The target is a phage head-tail joining protein from Rhodobacterales, or possibly one domain of it.

Target sequence: MSFTIDELRLLKAAYASGVLEVRYDGKVTRYDDGPALLRRIRVVEAELAKEAGQDEPSSLRVTYVGFDRA

The starting design is a helical minibinder of 93 residues: SPALIRAKDGVYYAIIYHDEAVAQGGSPDQAERIARRFSASLSAAIREARGMERELRFLALLRRRFLRRLRRYMRRQGEEERFRRLERLINAA

Co-folded model of the target and the binder:
């Protein structure tokens, strides 16, 4: 299953704004609550980080993982 | 605009990290550090969204939601004065 940075941004925007329905690539997904959506966000982040490490030349890393520690 | 996208992503990250930190117990110092990062990212996003009414309304929504979460947490911790100072910072963004 492939994921995109655009999908991740939509998921994050939904979480941040309190929206539990996400429409992406012709598919609509509804989440039960914020924690469920956050779990999905973490899965997608992990998959994108894994794909970037597999496909990214060492000099062109563009992975964005957010805060290290708050 | 790449700068707007990056600034908004910082806003999303701050909201997410705040909620996660609170769920794990957190501390007022940690919440303040996150709030200051939220403020910086929000300020950058507002600057990049100049003239973009829909984007500015969306950022205002995110500001209100974050402040509500921060207020709830800080009141629970007995840190109402700290919340008020952070609220002024964030509203000035």
């Amino acid at each position: 299953m492939s994921f995109t940075i655009d999908e991740l941004r939509l998921l994050k925007a939904a979480y941040a704004s309190g929206v539990l329905e996400v429409r992406y690539d012709g598919k609509v997904t509804r989440y039960d609550d914020g924690p469920a959506l956050l779990r999905r966000i973490r899965v997608v982040e992990a998959e994108l980080a894994k794909e970037a490490g597999q496909d990214e030349p060492s000099s062109l890393r563009v992975t964005y993982v957010g805060f290290d520690r708050a | 605009s790449p700068a707007l996208i990056r600034a908004k992503d910082g806003v999303y990250y701050a909201i997410i990290y705040h909620d996660e930190a609170v769920a794990q117990g957190g501390s007022p110092d940690q919440a303040e550090r996150i709030a200051r990062r939220f403020s910086a990212s929000l300020s950058a996003a507002i600057r990049e969204a100049r003239g973009m009414e829909r984007e500015l309304r969306f950022l205002a929504l995110l500001r209100r939601r974050f402040l509500r979460r921060l207020r709830r947490y800080m009141r629970r911790q007995g840190e109402e004065e700290r919340f008020r100072r952070l609220e002024r910072l964030i509203n000035a963004a």

The site centers on a target helix where small residues, A13, A16 and S17, lie among the larger R9, K12 and Y15. The target adds L38 and R42 from another helical stretch, and F67 and A70 from a loop. The binder meets this surface mainly with its first helix, supported by its second and third. All structures and effects described here are computed predictions, not measurements, and real binding may differ. Each variant is made from, and compared with, the best design so far, called the parent.

The first variant carries D19R in helix 1, where the binder's aspartate lies against target Y15 and forms a hydrogen bond with it. The variant shows reduced predicted binding and is set aside. Arginine still touches the tyrosine, and binder I34 gains contact with target F67, but the hydrogen bond is gone. A carboxylate can accept a hydrogen bond from a tyrosine hydroxyl, whereas arginine's side chain is a donor, which probably explains the preference.

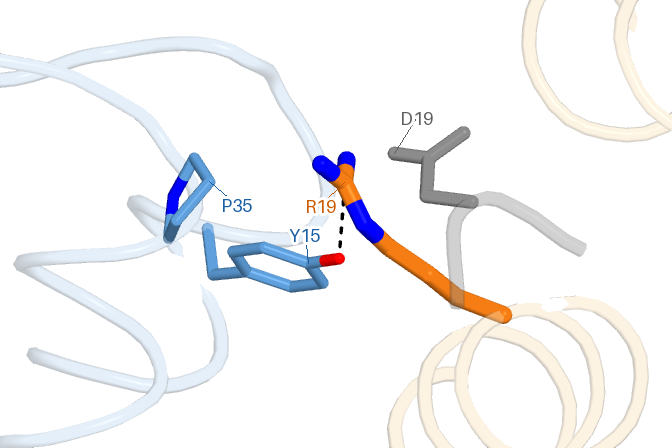
D19R beside target Y15 and P35, with the old side chain in gray, the new one in orange and target residues in blue. Here and below, any dashes link polar atoms that lie close in one sampled model; the text counts only contacts that most of the models share.

The next variant combines D9L and E20R in helix 1 with R37E in helix 2. In the parent, D9 forms a salt bridge with target K12, E20 pairs with target R42 while touching L38, and R37 rests on target F67. Predicted binding is severely impaired, and the parent stays. No reliable bound arrangement emerges. Removing acidic partners from a positively charged site is a plausible cause, although the substitutions cannot be judged separately.

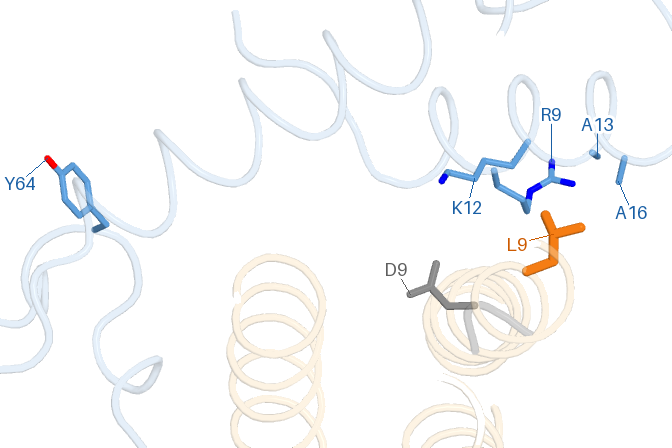
D9L with target R9, K12, A13, A16 and Y64.

Y13H and I16F in helix 1 come with L61E in helix 3. Binder Y13 lies against target K12, Y64 and F67, hydrogen bonding to the lysine and to the backbone of Y64. Binder I16 contacts target K12 and Y15, while L61 only grazes target S17. The set is predicted to be highly detrimental to binding and is dropped. The binder's placement becomes uncertain, perhaps because histidine lacks tyrosine's reach or because phenylalanine crowds the interface.

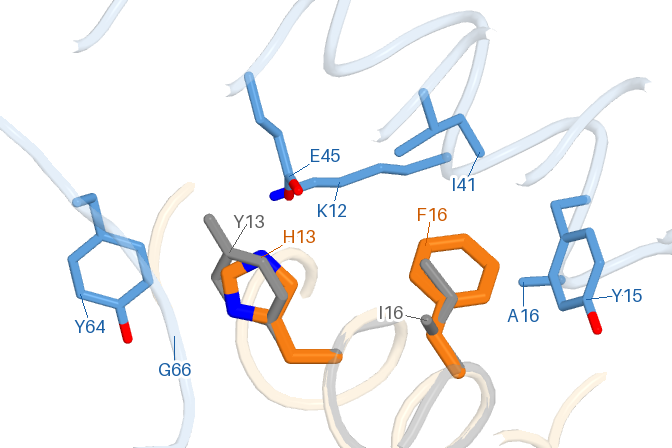
I16F and Y13H laid onto the parent's pose, with target residues including K12, Y15 and Y64.

Another variant joins Y13D to Y17E and Q30R. Like Y13, binder Y17 sits in helix 1 and touches target F67, while Q30 in helix 2 meets target A70. This mutant is expected to bind less avidly than the parent, which is retained. It docks differently, with D13 forming a salt bridge to target R42 and neither E17 nor R30 holding a lasting contact. The new ion pair apparently does not repay the lost aromatic packing.

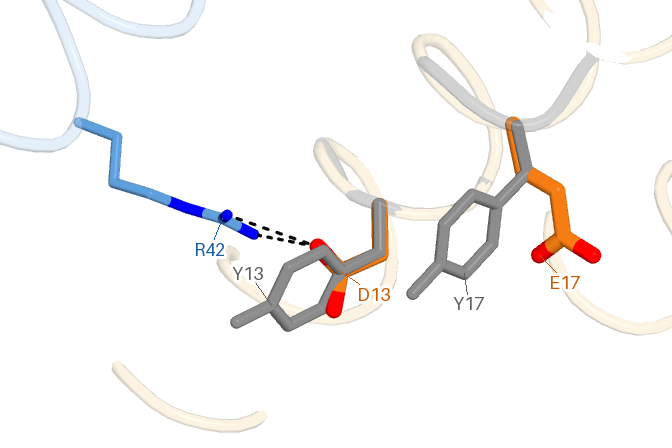
Y13D and Y17E with target R42, the parent laid onto the variant's pose.

Y12L alone replaces a helix 1 tyrosine that covers target K12, A13 and A16. Versus the parent, it is predicted to bind far worse, so tyrosine stays. The variant has no well-defined position on the target. Alanines leave a shallow patch on a helix, and a broad ring probably covers that patch and the neighboring lysine chain better than a branched leucine can.

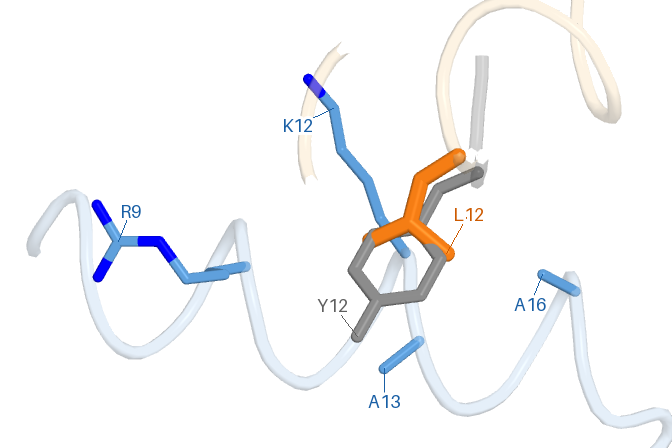
Y12L with target R9, K12, A13 and A16.

I5E changes a residue near the start of helix 1 that leans on target R9. The variant shows improved predicted binding and becomes the parent. Glutamate still lies against the arginine, and its charge may suit that neighborhood, though no salt bridge appears between them. Elsewhere, binder I16 trades target K12 for L38, and binder F58 trades target S17 for A13, so the benefit may be partly indirect.

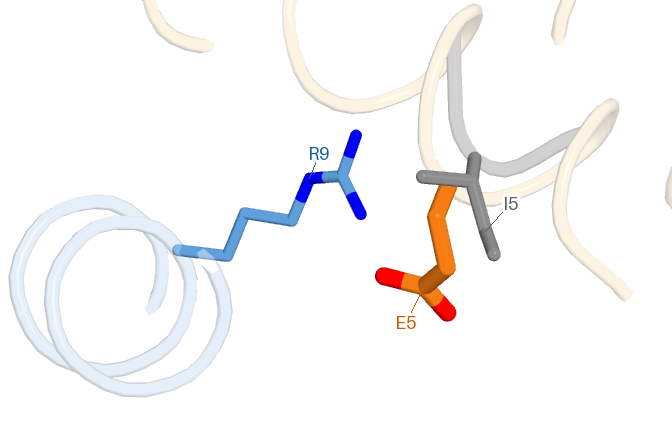
I5E beside target R9.

On this parent, I16T is combined with L62M and R65E in helix 3. Binder I16 touches target Y15 and L38, L62 covers target A16 and S17, and R65 meets target S17 while hydrogen bonding to the backbone of A16. Computed binding is greatly impaired, and none of the substitutions is kept. No dependable complex is found. Threonine offers less nonpolar surface, and glutamate cannot donate a hydrogen bond to a backbone carbonyl, so either could contribute.

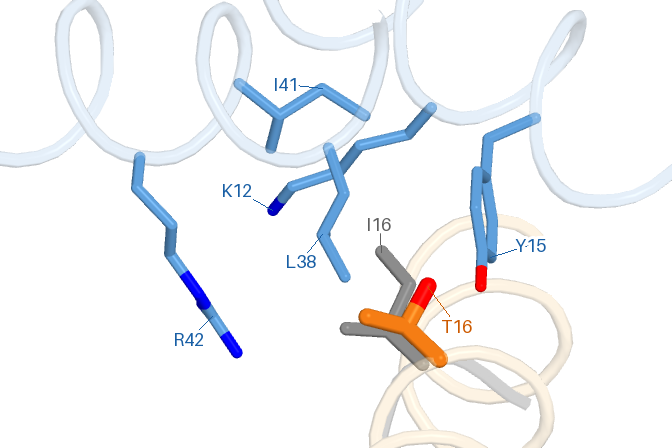
I16T laid onto the parent's pose, with target residues including Y15 and L38.

E5I restores the isoleucine beside target R9, accompanied by R6A in helix 1 and E80D in helix 4, both at positions with no persistent target contact. The combination is predicted to be roughly neutral for binding, and the parent keeps E5. Isoleucine again touches target R9, and binder D9 regains its salt bridge with target K12. Glutamate at position 5 thus seems dispensable here, possibly because removing the adjacent arginine offsets the change in charge.

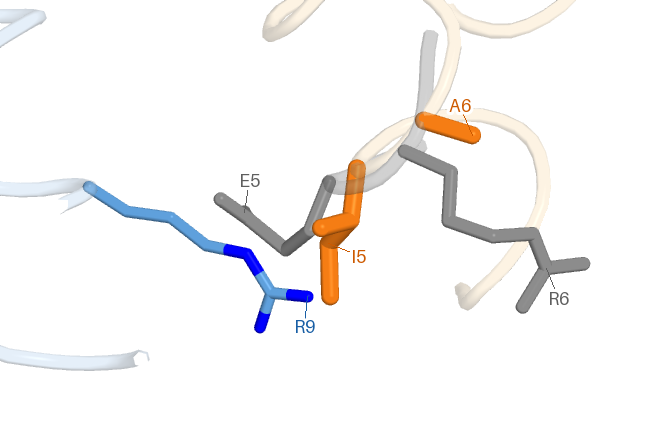
E5I and R6A with target R9.

I15V, I16Y and F58L alter a hydrophobic group spanning helices 1 and 3. In the parent, I15 rests on target A16, I16 on target Y15 and L38, and F58 on target A13. The mutant is expected to bind much less avidly and is discarded. Its docking is unresolved. Shrinking two side chains while enlarging another plausibly spoils the fit to the target helix, but no one substitution can be blamed.

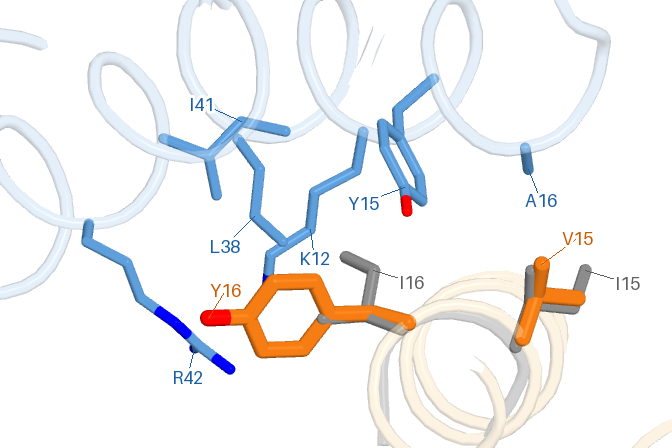
I16Y and I15V laid onto the parent's pose, with target residues including Y15, A16 and L38.

E5I and R6A return, now with R54E in helix 3. Of the residues replaced, only E5 steadily touches the target, at R9. Predicted binding is worse than the parent's, and the variant is not adopted. The binder takes a different pose, with its I5 on target A49 and its E54 just brushing target R9. Since the same pair was tolerated alongside E80D, suspicion falls on R54E, though the parent's contacts do not explain why.

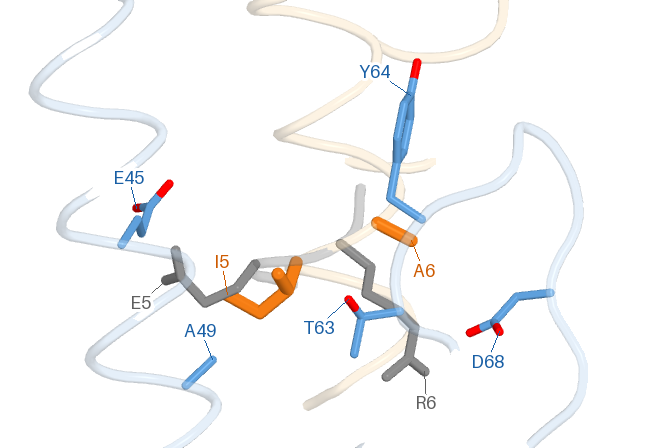
E5I and R6A with target residues including E45 and A49, the parent laid onto the variant's pose.

E5I is also tried with K8L and D9E, all in helix 1. In this parent E5 touches target R9, D9 forms a salt bridge with that same arginine, and K8 has no regular partner on the target. The variant shows sharply reduced predicted binding and is left behind. It cannot be placed with confidence. The longer acid may pair less well, or losing the lysine may disturb the helix surface.

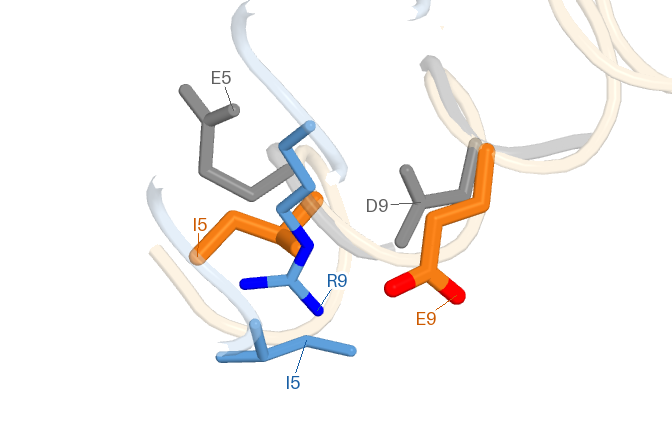
Binder D9E and E5I laid onto the parent's pose, with the target's I5 and R9.

Y13D is next made alone. Although Y13 was well engaged in the starting design, it holds no steady target contact in the present parent. In terms of predicted binding, the variant is severely impaired, and the parent stands. No convincing bound pose results, and the parent's contacts offer no explanation for so large an effect.

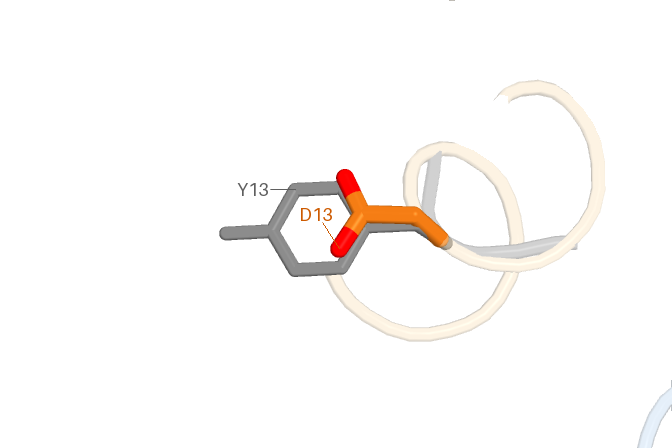
Y13D laid onto the parent's pose, with no target residue close enough to be drawn.

Y12L is repeated on the parent carrying E5, where the tyrosine still spans target K12, A13 and A16. It is predicted to be strongly detrimental to binding and is again rejected. Once more the complex is poorly defined. The same result in two backgrounds strengthens the inference that this patch needs something tyrosine supplies beyond simple hydrophobicity.

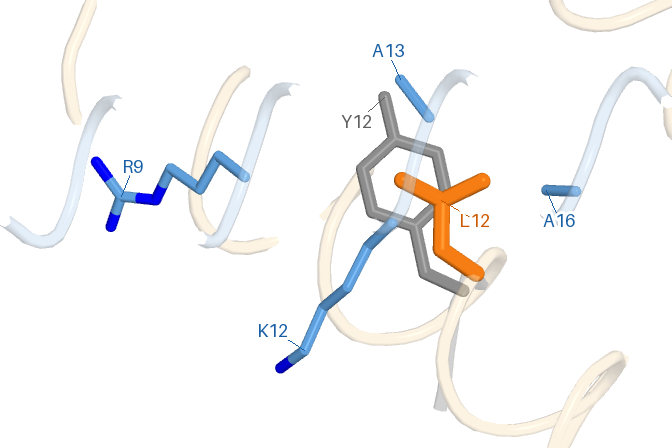
Y12L laid onto the parent's pose, with target R9, K12, A13 and A16.

Y12L then appears with I16L and S41A. Besides the ring over target K12, A13 and A16, this replaces the isoleucine against target Y15 and L38, and a helix 2 serine with no stable target contact. The mutant is expected to bind far less avidly than the parent and is not kept. No trustworthy pose is found. Y12L could account for this by itself, so little is learned about its companions except that they fail to rescue it.

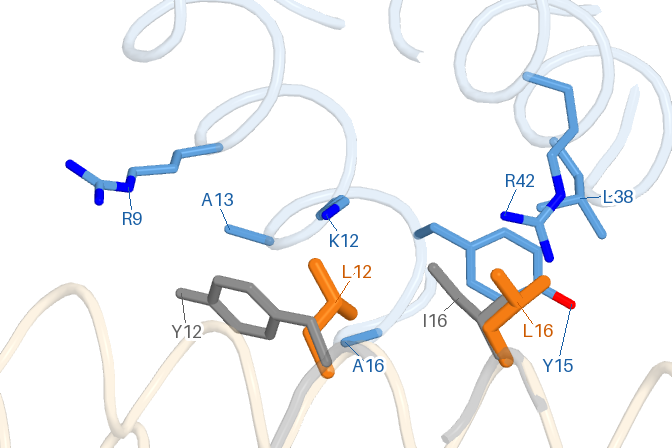
Y12L and I16L laid onto the parent's pose, with target residues including K12, A13, Y15, A16 and L38.

D29A removes a helix 2 carboxylate that has no consistent contact with the target. The variant is predicted to bind about as well as the parent, which remains in place. Alanine does not engage the target either, as would be expected of a position outside the interface.

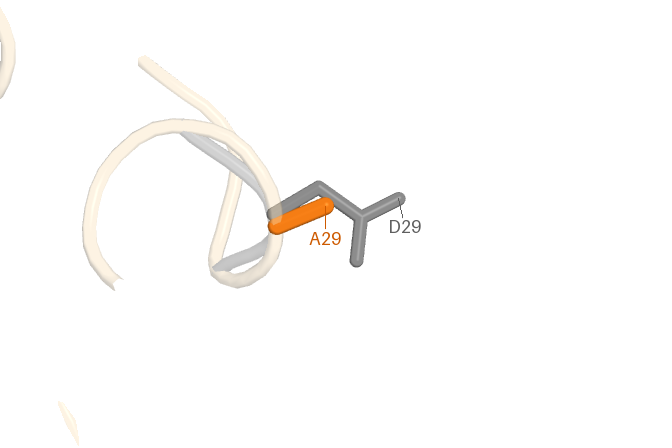
D29A, with the parent laid onto the variant's pose and no target residue close enough to be drawn.

Y13D is now combined with E20D and R65K. In the parent, Y13 lacks a steady partner, E20 touches target L38 and pairs with R42, and R65 contacts target S17 and hydrogen bonds to the backbone of A16. The variant shows improved predicted binding, and all three substitutions pass into the new parent. The pose shifts, and D13 forms a salt bridge with target K12. Binder D20 keeps the bridge to target R42 but leaves L38, while K65 stays on target S17 without the backbone hydrogen bond. Binder I16 regains target K12, and Y12 loses target A16. Because Y13D alone fared so poorly, one or both companions presumably allow a seating in which the aspartate reaches the target's lysine.

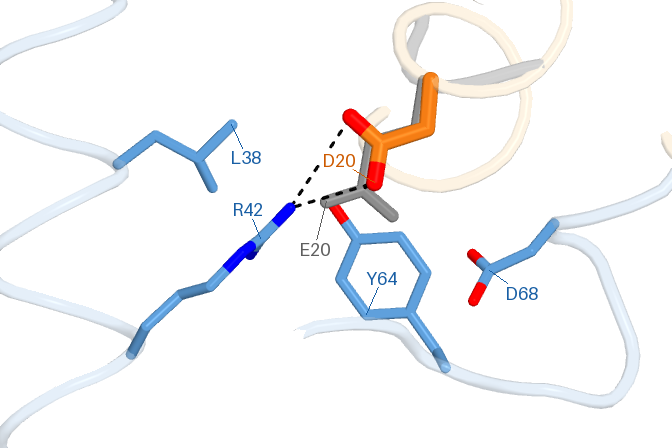
E20D with target L38, R42, Y64 and D68, the parent laid onto the variant's pose.

D13L, I34L and R69Y fall in helices 1, 2 and 3 respectively. Binder D13 pairs with target K12, I34 lies on target F67, and R69 skims target Y15 and A16. Modelled binding is heavily impaired, so the parent is unchanged. The binder finds no clear placement. Leucine cannot preserve the salt bridge, which is a likely contributor, although the other substitutions may share responsibility.

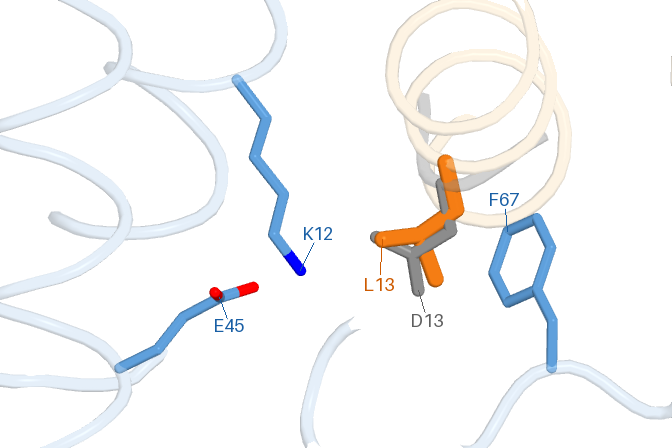
D13L with target K12, E45 and F67.

Q24E adds a negative charge in helix 1, at a glutamine with no sustained target contact. It is predicted to be very detrimental to binding and is not carried forward. The glutamate finds no partner either, yet the pose shifts and binder E5 and D9 both lose target R9. That loss may underlie the result, but the contacts do not reveal how a substitution so far along the helix causes it.

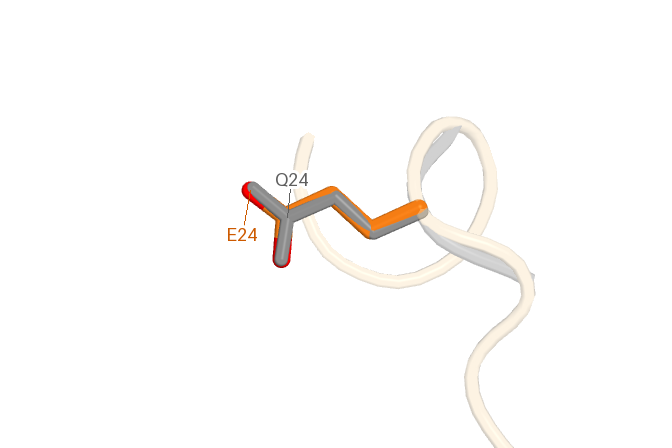
Q24E, with the parent laid onto the variant's pose and no target residue close enough to be drawn.

The best design overall carries I5E, Y13D, E20D and R65K. It is predicted to bind far better than the starting design, and its interface is modelled with confidence.

Final sequence: SPALERAKDGVYDAIIYHDDAVAQGGSPDQAERIARRFSASLSAAIREARGMERELRFLALLRRKFLRRLRRYMRRQGEEERFRRLERLINAA

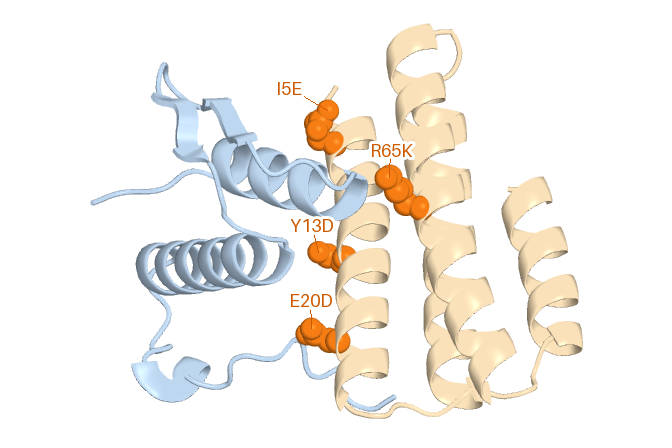
The final complex, with the target in pale blue, the binder in pale orange and the side chains that differ from the start as orange spheres.

Against this target, the predictions favor a binder helix with a hydrophobic center and precisely placed acids. The center consists of a tyrosine at position 12 over target K12 and A13, isoleucine at 15 on target A16, and isoleucine at 16 among target K12, Y15 and L38. Around it, binder E5 and D9 meet target R9, D13 pairs with target K12, D20 pairs with target R42, and D19 hydrogen bonds to target Y15. Aspartate at 13 is favored only in the company of D20 and K65, among the combinations tried. At the edges, binder Y17 and I34 offer nonpolar surface to target F67, L62 covers target A16 and S17, and a long basic side chain at 65 lies on target S17.

Single substitutions argue most directly against leucine at binder position 12, arginine at 19 and glutamate at 24. Combined substitutions suggest also avoiding changes to the hydrophobic center and the removal of acids that form salt bridges. Negative charge is not favored everywhere: it appears useful where the binder's pose brings it to a lysine, arginine or hydrogen bond donor on the target.